A binder for this site on a Roadblock/LAMTOR2 domain-containing protein from Prostigmata faced a mixed chemical problem. Greasy side chains lay beside acidic groups and exposed backbone, on a surface assembled from helices, strands and loops. Covering nonpolar atoms is generally favorable, but a polar group that loses its water needs a new partner.

The target sequence: MNKFPPTMSLSEELRRDLNHLINTTEGLQAILITDRDGIPIIKATTDRPPELSLKPNFLLSTGIACEQASKLGSGRCKTITCLYDTFQIIHFNHQPIMITLIASEEANTGFLLSLESQFDPILSPLKKIVHVK

The starting binder, a nanobody: QVQLVESGGGLVQAGGSLRLSCAASGSISDLHFMGWYRQAPGKQREVVATSTTGFEPGYADSVKGRFTISRDNDKNTVDLQMNNLKPEDTADYYCRALEFVSSYGLANYWGQGTQVTVSS

A model of the two together, with the target as the first chain:
């Protein structure tokens, strides 16, 4: 990774790393990173973004999905995979951060799931959410 | 360190309008998100409207078409225009901001809130 210019913001640095993941993963169309409330922190998409990645209300609902799944009596839900007719979605629950992948229906689901560990270096700075006041 | 100050709350008749404003001041580096939440008595806090760098505005389903968020990145302000107000919009409204900080973290800020009461 090249050394960042002095004026590059952390959000630009993070987006660059996410774009690299998209460019190297067949079928991956979007990576969305949100907080607990579904507030988008950053996104990376292909040149033709999937419609869901443009819909803020989809992102607002991601935390709700994981919270409801955690009420099934088996502890905290770590991952939700949704397979639709024309695309698939994976939510990784890394409280206080949520990671959402949107991929083509033909993408290898197992490979997409294996990407979870590659987010650790990208997300470590973001997990330090500080309450000021 | 960032301070958030809300203004514009008050009492209004159903069908009326209010404009909330939130100003961020202090040492601001990269203010990624500003938005509005509300909490009605006996209810959980909910997201009302969001303004995030690189995203279109987001709105709760219950306020779509009636509320409009606008953000001024030069002034670090976010406003919420609330039209056609209903009694169910009665709540404490809170401004929230997220800042990217140079230490690779996110700083989370809340205002003290402003009360909106919509009478029938």
């Amino acid at each position: 990774m090249n050394k960042f210019p002095p004026t590059m913001s952390l959000s630009e640095e993070l987006r660059r790393d996410l774009n690299h993941l998209i460019n190297t993963t067949e079928g991956l169309q979007a990576i969305l990173i949100t907080d607990r409330d579904g507030i988008p922190i950053i996104k990376a998409t292909t040149d033709r973004p999937p419609e869901l990645s443009l819909k803020p209300n989809f992102l607002l609902s991601t935390g709700i999905a994981c919270e409801q799944a955690s009420k099934l009596g088996s502890g905290r839900c770590k991952t939700i995979t949704c397979l639709y007719d024309t695309f698939q979605i994976i939510h990784f629950n890394h409280q206080p951060i949520m990671i959402t992948l949107i991929a083509s229906e033909e993408a290898n689901t197992g490979f997409l799931l294996s990407l979870e560990s590659q987010f650790d270096p990208i997300l470590s700075p973001l997990k330090k959410i500080v309450h000021v006041k | 360190q960032v301070q958030l100050v809300e203004s514009g709350g008050g009492l209004v008749q159903a069908g009326g309008s209010l404009r909330l404003s939130c100003a961020a001041s202090g040492s601001i580096s990269d203010l990624h998100f500003m938005g509005w939440y509300r909490q009605a008595p006996g209810k959980q806090r909910e997201v009302v409207a969001t303004s995030t760098t690189g995203f279109e505005p987001g709105y709760a389903d219950s306020v779509k078409g009636r509320f409009t968020i606008s953000r001024d990145n030069d002034k670090n302000t976010v406003d919420l225009q609330m039209n056609n107000l209903k009694p169910e919009d009665t709540a404490d409204y809170y401004c929230r901001a997220l800042e990217f900080v140079s230490s690779y973290g996110l700083a989370n800020y809340w205002g003290q809130g402003t009360q909106v009461t919509v009478s029938s």

All structures and outcomes here were computed, with a prediction rather than an experiment deciding each verdict. Residues are numbered sequentially along each chain, not by an antibody scheme. At each step, mutations were made in the template, meaning the best design up to that point, and judged against it.

## Step 1: H32N

H32N rendered the binder far more potent at binding the target, as predicted. In CDR1, histidine had rested against the target's I41 and hydrogen-bonded to the backbone of P40 and I41. Asparagine kept only the bond to I41, but the pose shifted. The binder's T52 now bonded to the P40 backbone and touched I41, while its Y37 reached the target's I39. The smaller side chain may have let the surrounding surface settle better. This design became the template.

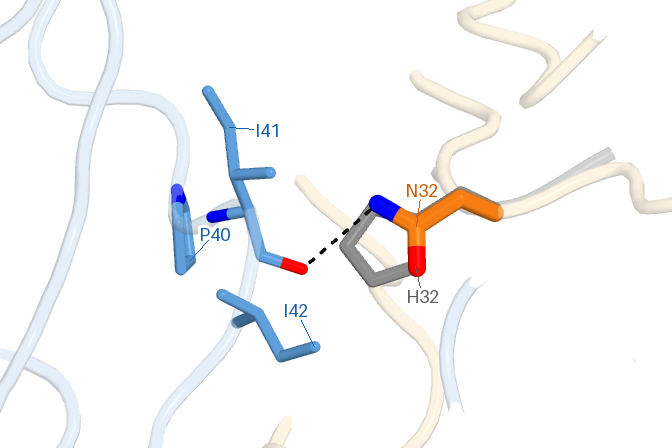
H32N beside target P40, I41 and I42, with the old side chain in gray, the new one in orange and target residues in blue. Dashes in these pictures mark polar contacts in a single prediction; the text goes by what most predictions agree on, which may be fewer bonds.

## Step 2: N108D

In the model, N108D appeared to boost binding. This CDR3 asparagine had made a backbone-to-backbone hydrogen bond with the target's V130, whereas aspartate only grazed V130 and V132. The gains lay elsewhere: the binder's G54 and Y59 backbones bonded to target K43 and N57, and its L106 met I129, although its F55 left I41. The local contacts did not explain the improvement. N108D was carried forward.

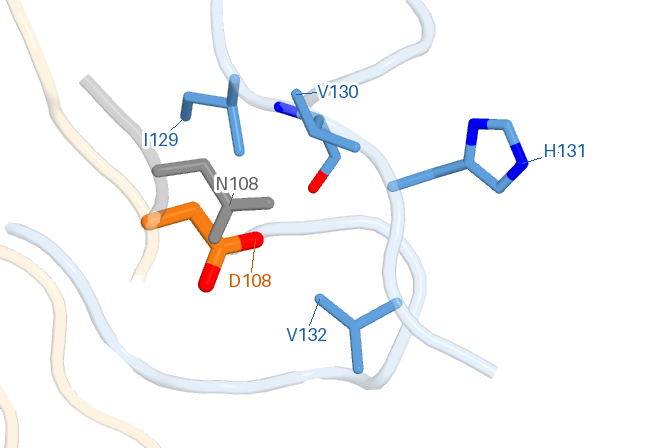
N108D beside target I129, V130, H131 and V132.

## Step 3: N32Y

Against the target, N32Y made for a far worse predicted binder. Asparagine had bonded to the backbone of target I41, but with tyrosine the complex could not be modelled reliably. Since asparagine had also outperformed histidine, this position probably suited a compact polar group better than a ring. The template kept N32.

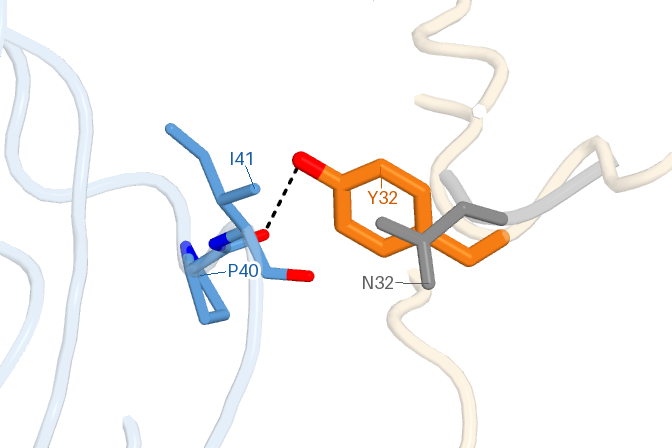
N32Y near target P40 and I41.

## Step 4: R96V

With R96V, the complex was expected to form far less readily. The CDR3 arginine had made a salt bridge with the target's D35, and the valine variant had no dependable placement on the target. Valine is short and uncharged, so it presumably left this acidic patch without a partner. Arginine stayed.

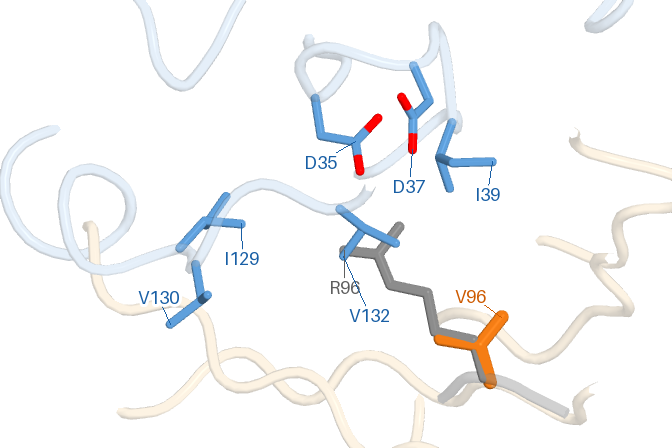
R96V laid onto the earlier design's pose, with target D35, D37 and I39 among the residues drawn.

## Step 5: D30L

The predicted binding verdict for D30L was a step down. Aspartate in CDR1 had hydrogen-bonded to the target's S11, while leucine merely brushed T7. The binder's Q1 gained contact with V132, but its L106 lost I129. Leucine's side chain cannot accept a hydrogen bond and apparently found little nonpolar surface in compensation. The mutation was dropped.

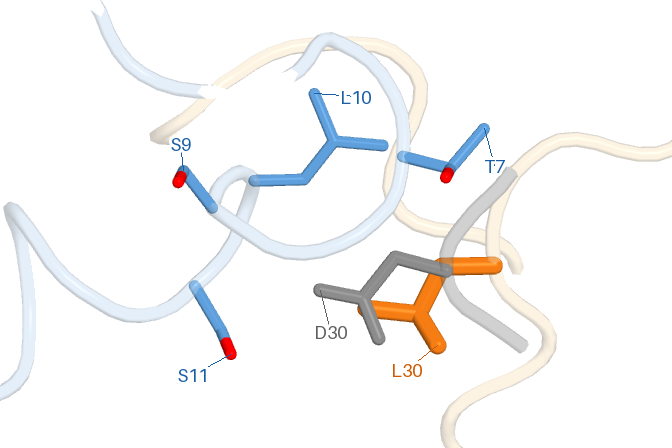
D30L near target T7, S9, L10 and S11.

## Step 6: F55Y

With F55Y, the modelled binder held the target less firmly. Phenylalanine in CDR2 had lain against target P40, I42 and K43. Tyrosine kept P40 and K43 but exchanged I42 for P56 and L59. Elsewhere, the binder's N32 and V47 gained contacts, while its Y37 lost I39 and its T52 lost I41. The added hydroxyl made no evident hydrogen bond and may have displaced the ring. F55 was retained.

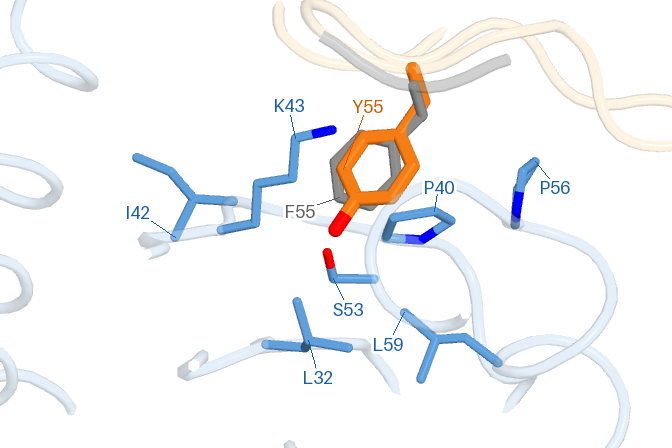
F55Y among target P40, I42, K43, P56 and L59.

## Step 7: T53I+S102E

T53I+S102E rendered the binder more potent in the prediction. In CDR2, T53 had made no consistent contact, and isoleucine only skimmed the target's R15. In CDR3, serine had hardly reached target L10, whereas the longer glutamate hydrogen-bonded to its backbone. The binder's Y104 also gained contact with V130. The new bond was a plausible contributor, but neither mutation was tested alone. Both entered the template.

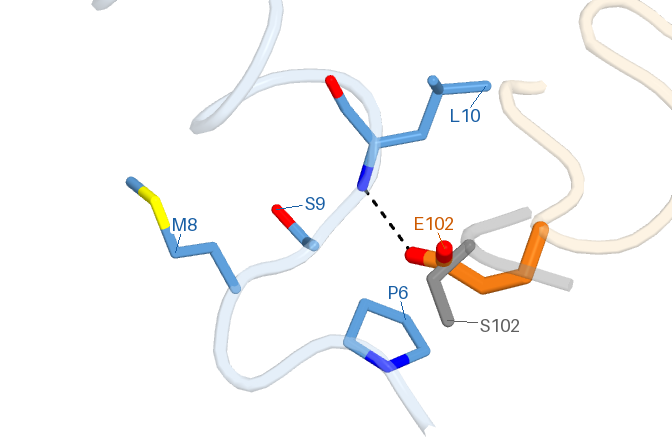
S102E beside target P6, M8, S9 and L10.

## Step 8: F55L+E56G

By the calculation, F55L+E56G appeared to compromise binding severely. Leucine kept the ring's contacts with target P40 and K43 but lost I42, which the binder's F100 now touched. E56 had only grazed target L54 and P56, and glycine grazed just the latter. A smaller hydrophobe and a more flexible CDR2 could each have been costly, and their effects could not be separated. Neither was kept.

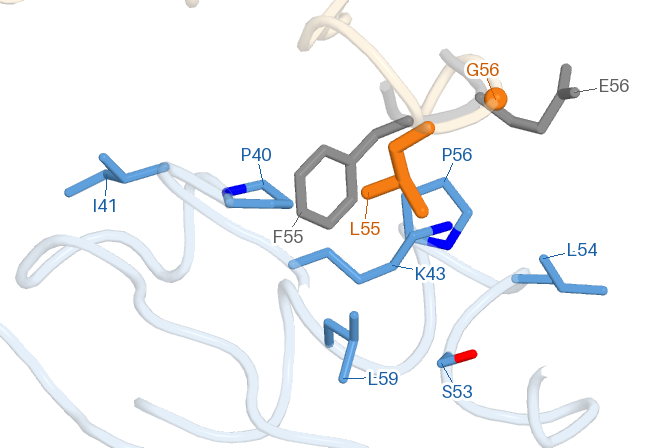
F55L+E56G near target P40, K43, L54 and P56.

## Step 9: E56L+A107P

E56L+A107P made for a much poorer binder in the model. Leucine turned a marginal contact with target L54 into a real one, while proline lost alanine's light contact with V130 and V132. The binder's Y37 lost I39, its Y104 lost V130, and its E102 no longer bonded to L10. Proline restricts the backbone and may have distorted CDR3, though the leucine could not be cleared of blame. The template was unchanged.

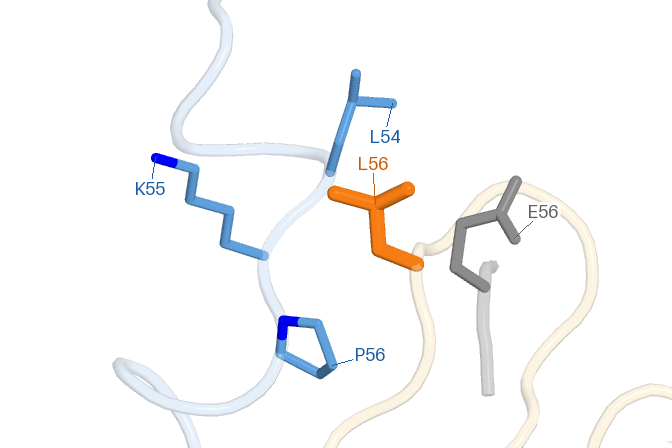
E56L beside target L54, K55 and P56.

## Step 10: F100S+L106R

After F100S+L106R, the complex was predicted to form much less readily. In CDR3, F100 had covered target L10, S11, L14, I41 and L126. L106 had nestled against I41, L126 and I129, with its backbone bonded to that of V130. Serine made no lasting contact, and arginine only brushed I129 and H131.

The pose shifted, and the binder's D30 and N32 lost their hydrogen bonds. A small polar group and a charged one were probably poor covers for this greasy patch. Both were discarded.

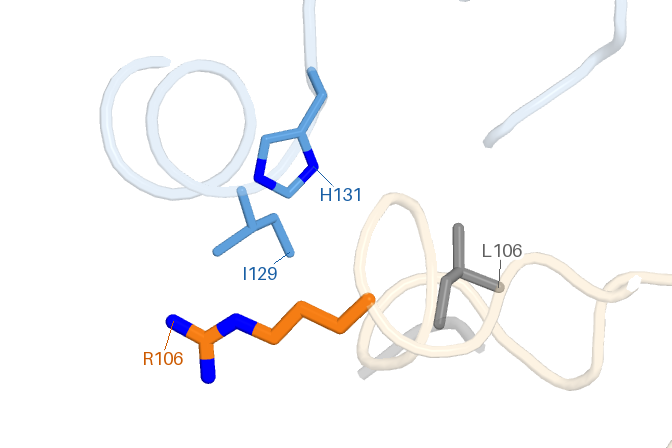
L106R near target I129 and H131, with the old binder laid onto the new pose.

## Step 11: T52N+F55L

For T52N+F55L, the computed verdict was sharply worsened binding. In CDR2, threonine had bonded to the target's P40 backbone and touched P40 and I41, while F55 had spanned P40, I42 and K43. Each replacement kept only nonbonded contact with P40. The binder's N32 and D108 also lost hydrogen bonds, to I41 and H131 respectively, and its L106 left L126. The pair seemed to loosen the interface well beyond CDR2 and was not adopted.

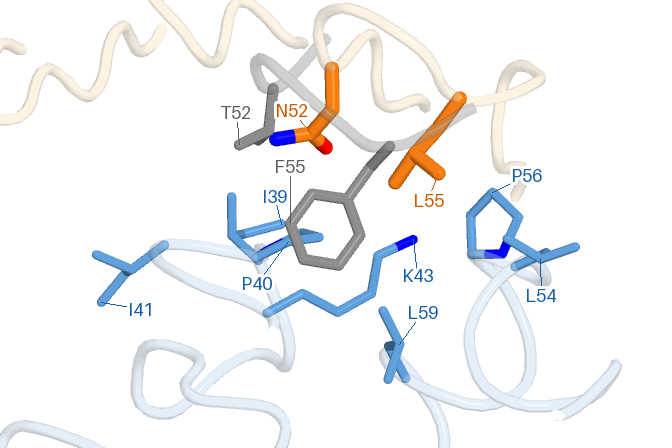
T52N+F55L near target P40, I41 and K43.

## Step 12: F33W

With F33W, the binder was expected to hold the target far less firmly. Both rings at this CDR1 position lay against the target's I39. With tryptophan, however, the binder's framework Y37 lost its packing with D37 and I39, and its E102 lost the bond to L10. The larger indole may have propped the surfaces apart, preserving its own contact at the expense of others. F33 remained.

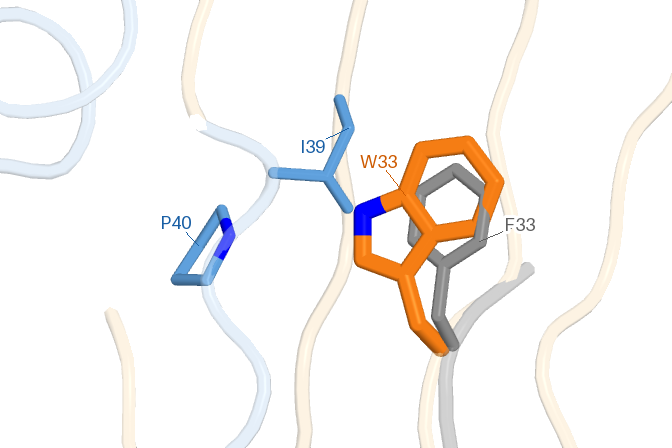
F33W beside target I39 and P40.

## Step 13: T50V+F100N

T50V+F100N rendered the binder much less potent, according to the prediction. In CDR2, threonine had skimmed target I39, P40 and L60, and valine instead met P56. Asparagine gave up the broad hydrophobic contact of F100 and only grazed S11. The binder's D30 and E102 lost their bonds to S11 and L10. As in step 10, removing the ring was a likely cause, but a second mutation prevented firm attribution. The pair was set aside.

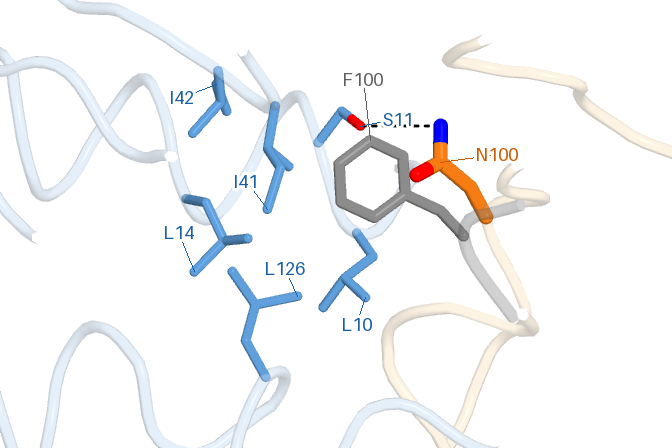
F100N among target L10, S11, L14, I41 and L126.

## Step 14: D108L

In the computed complex, D108L appeared to weaken binding. In the current template, aspartate touched target I129 and H131, hydrogen-bonded to H131, and paired its backbone with V130 and V132. Leucine preserved the backbone bonds and still touched H131, but lost the bond to it and the I129 contact. The binder's Y37 and E102 also lost contacts. With aspartate ahead of both asparagine and leucine, a carboxylate seemed preferred here, and it stayed.

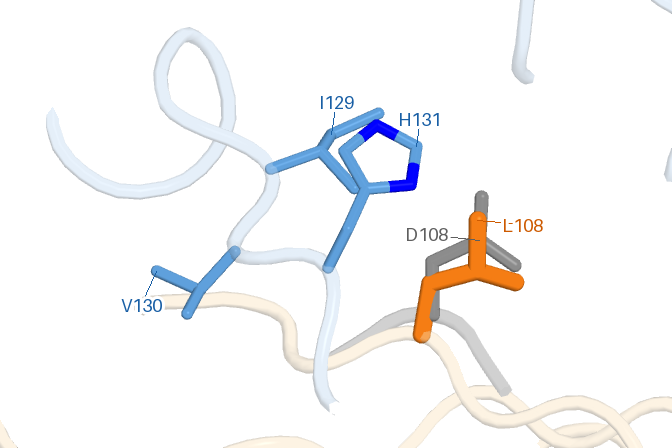
D108L beside target I129, V130 and H131.

## Step 15: T52K+G58A

Against the target, T52K+G58A made for a far weaker predicted binder. T52 had fitted against target P40 and I41 and bonded to the P40 backbone, while G58 had lightly touched P56 and N57. The variant yielded no trustworthy complex. Lysine may have been too long for threonine's niche, or alanine may have disturbed a conformation that needed glycine. Neither was carried forward.

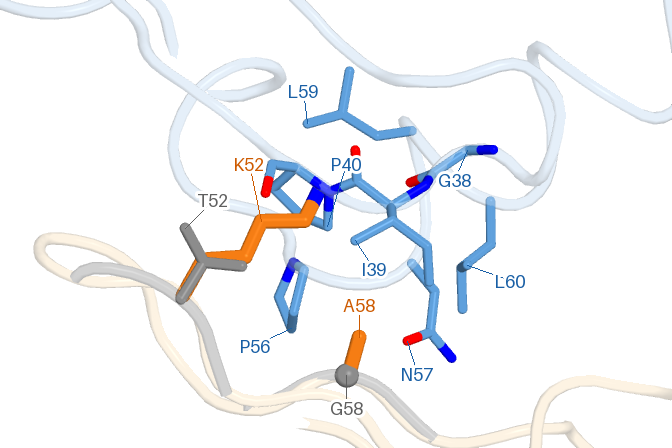
T52K+G58A laid onto the earlier design's pose, near target I39, P40, P56 and N57.

## Step 16: E102Y

With E102Y, the complex was predicted to form about as readily. Tyrosine gave up glutamate's bond to the target's L10 backbone, but lay against P6, L10 and E13 and hydrogen-bonded to E13. The binder's D30 also gained a bond to the S11 backbone, and its F100 reached I42. One set of interactions apparently substituted for another, so negative charge did not seem essential here. The template kept E102.

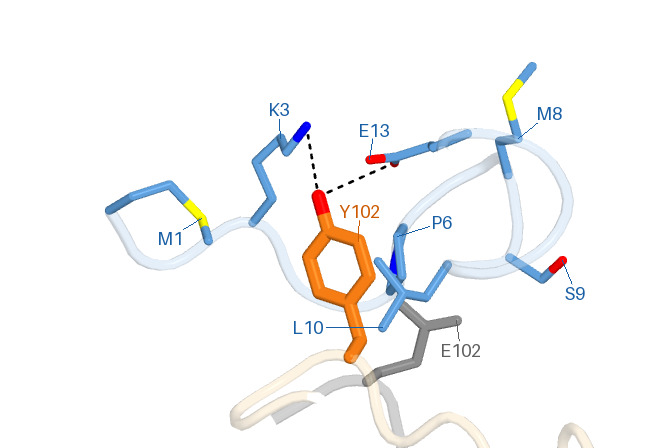
E102Y near target P6, L10 and E13.

## Step 17: E56P

The modelled binding verdict for E56P was essentially steady. Glutamate had made only glancing contact with target L54 and P56, and the new proline settled against the target's P56. This suggested that the glutamate contributed little and that CDR2 tolerated a rigid residue here. With no clear gain, E56 stayed.

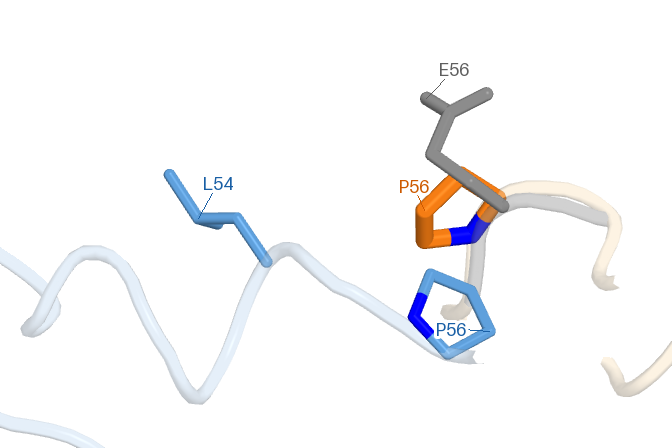
E56P beside target L54 and P56.

## Step 18: F55I

With F55I, the binder was predicted to hold the target less firmly. Isoleucine retained target P40 and K43 but lost I42. The binder's T50 gained P40 and its F100 gained I42, while its E102 lost the bond to L10. Every replacement tried at position 55 had lost contact with I42, suggesting that phenylalanine's flat, nonpolar ring fitted this spot particularly well. F55 was kept.

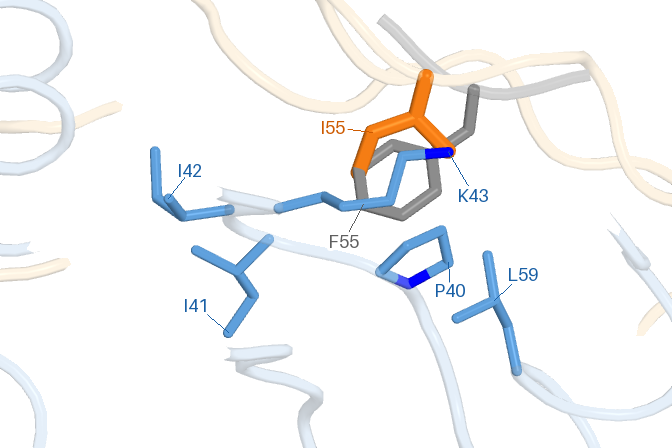
F55I among target P40, I41, I42, K43 and L59.

## What the target wanted

The best design overall came from step 7 and carried H32N+T53I+S102E+N108D. Its predicted binding was far better than that of the start, and its interface was modelled with confidence.

The final sequence: QVQLVESGGGLVQAGGSLRLSCAASGSISDLNFMGWYRQAPGKQREVVATSTIGFEPGYADSVKGRFTISRDNDKNTVDLQMNNLKPEDTADYYCRALEFVESYGLADYWGQGTQVTVSS

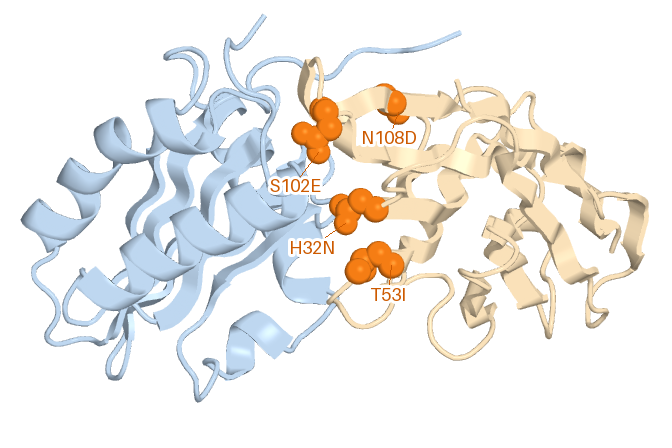
The whole final complex, with the target in pale blue, the binder in pale orange and side chains that differ from the start as orange spheres.

The predictions favored hydrophobic side chains of well-matched size: binder F33 on target I39, F55 across P40, I42 and K43, and F100 and L106 over the patch around I41 and L126. The evidence for the last two came only from paired mutations. Framework Y37 and V47 added to the cover of I39.

Among polar groups, the models favored binder R96 opposite target D35 and D37, a compact N32 at the I41 backbone, D30 at S11 and D108 at H131. T52 bonded to the P40 backbone, though it was never varied alone, and CDR3 paired its backbone with V130 and V132. There was more freedom at binder position 102, which accepted glutamate or tyrosine, and at 56, which accepted glutamate or proline.

The predictions argued against bulkier rings at binder positions 32 and 33, against the replacements tried for F55, and against exchanging D30, R96 or D108 for an aliphatic residue. Less directly, they discouraged polar or charged groups at 100 and 106. Added hydrophobic contact did not by itself make a design better, and mutations were best judged by their effect on the whole interface.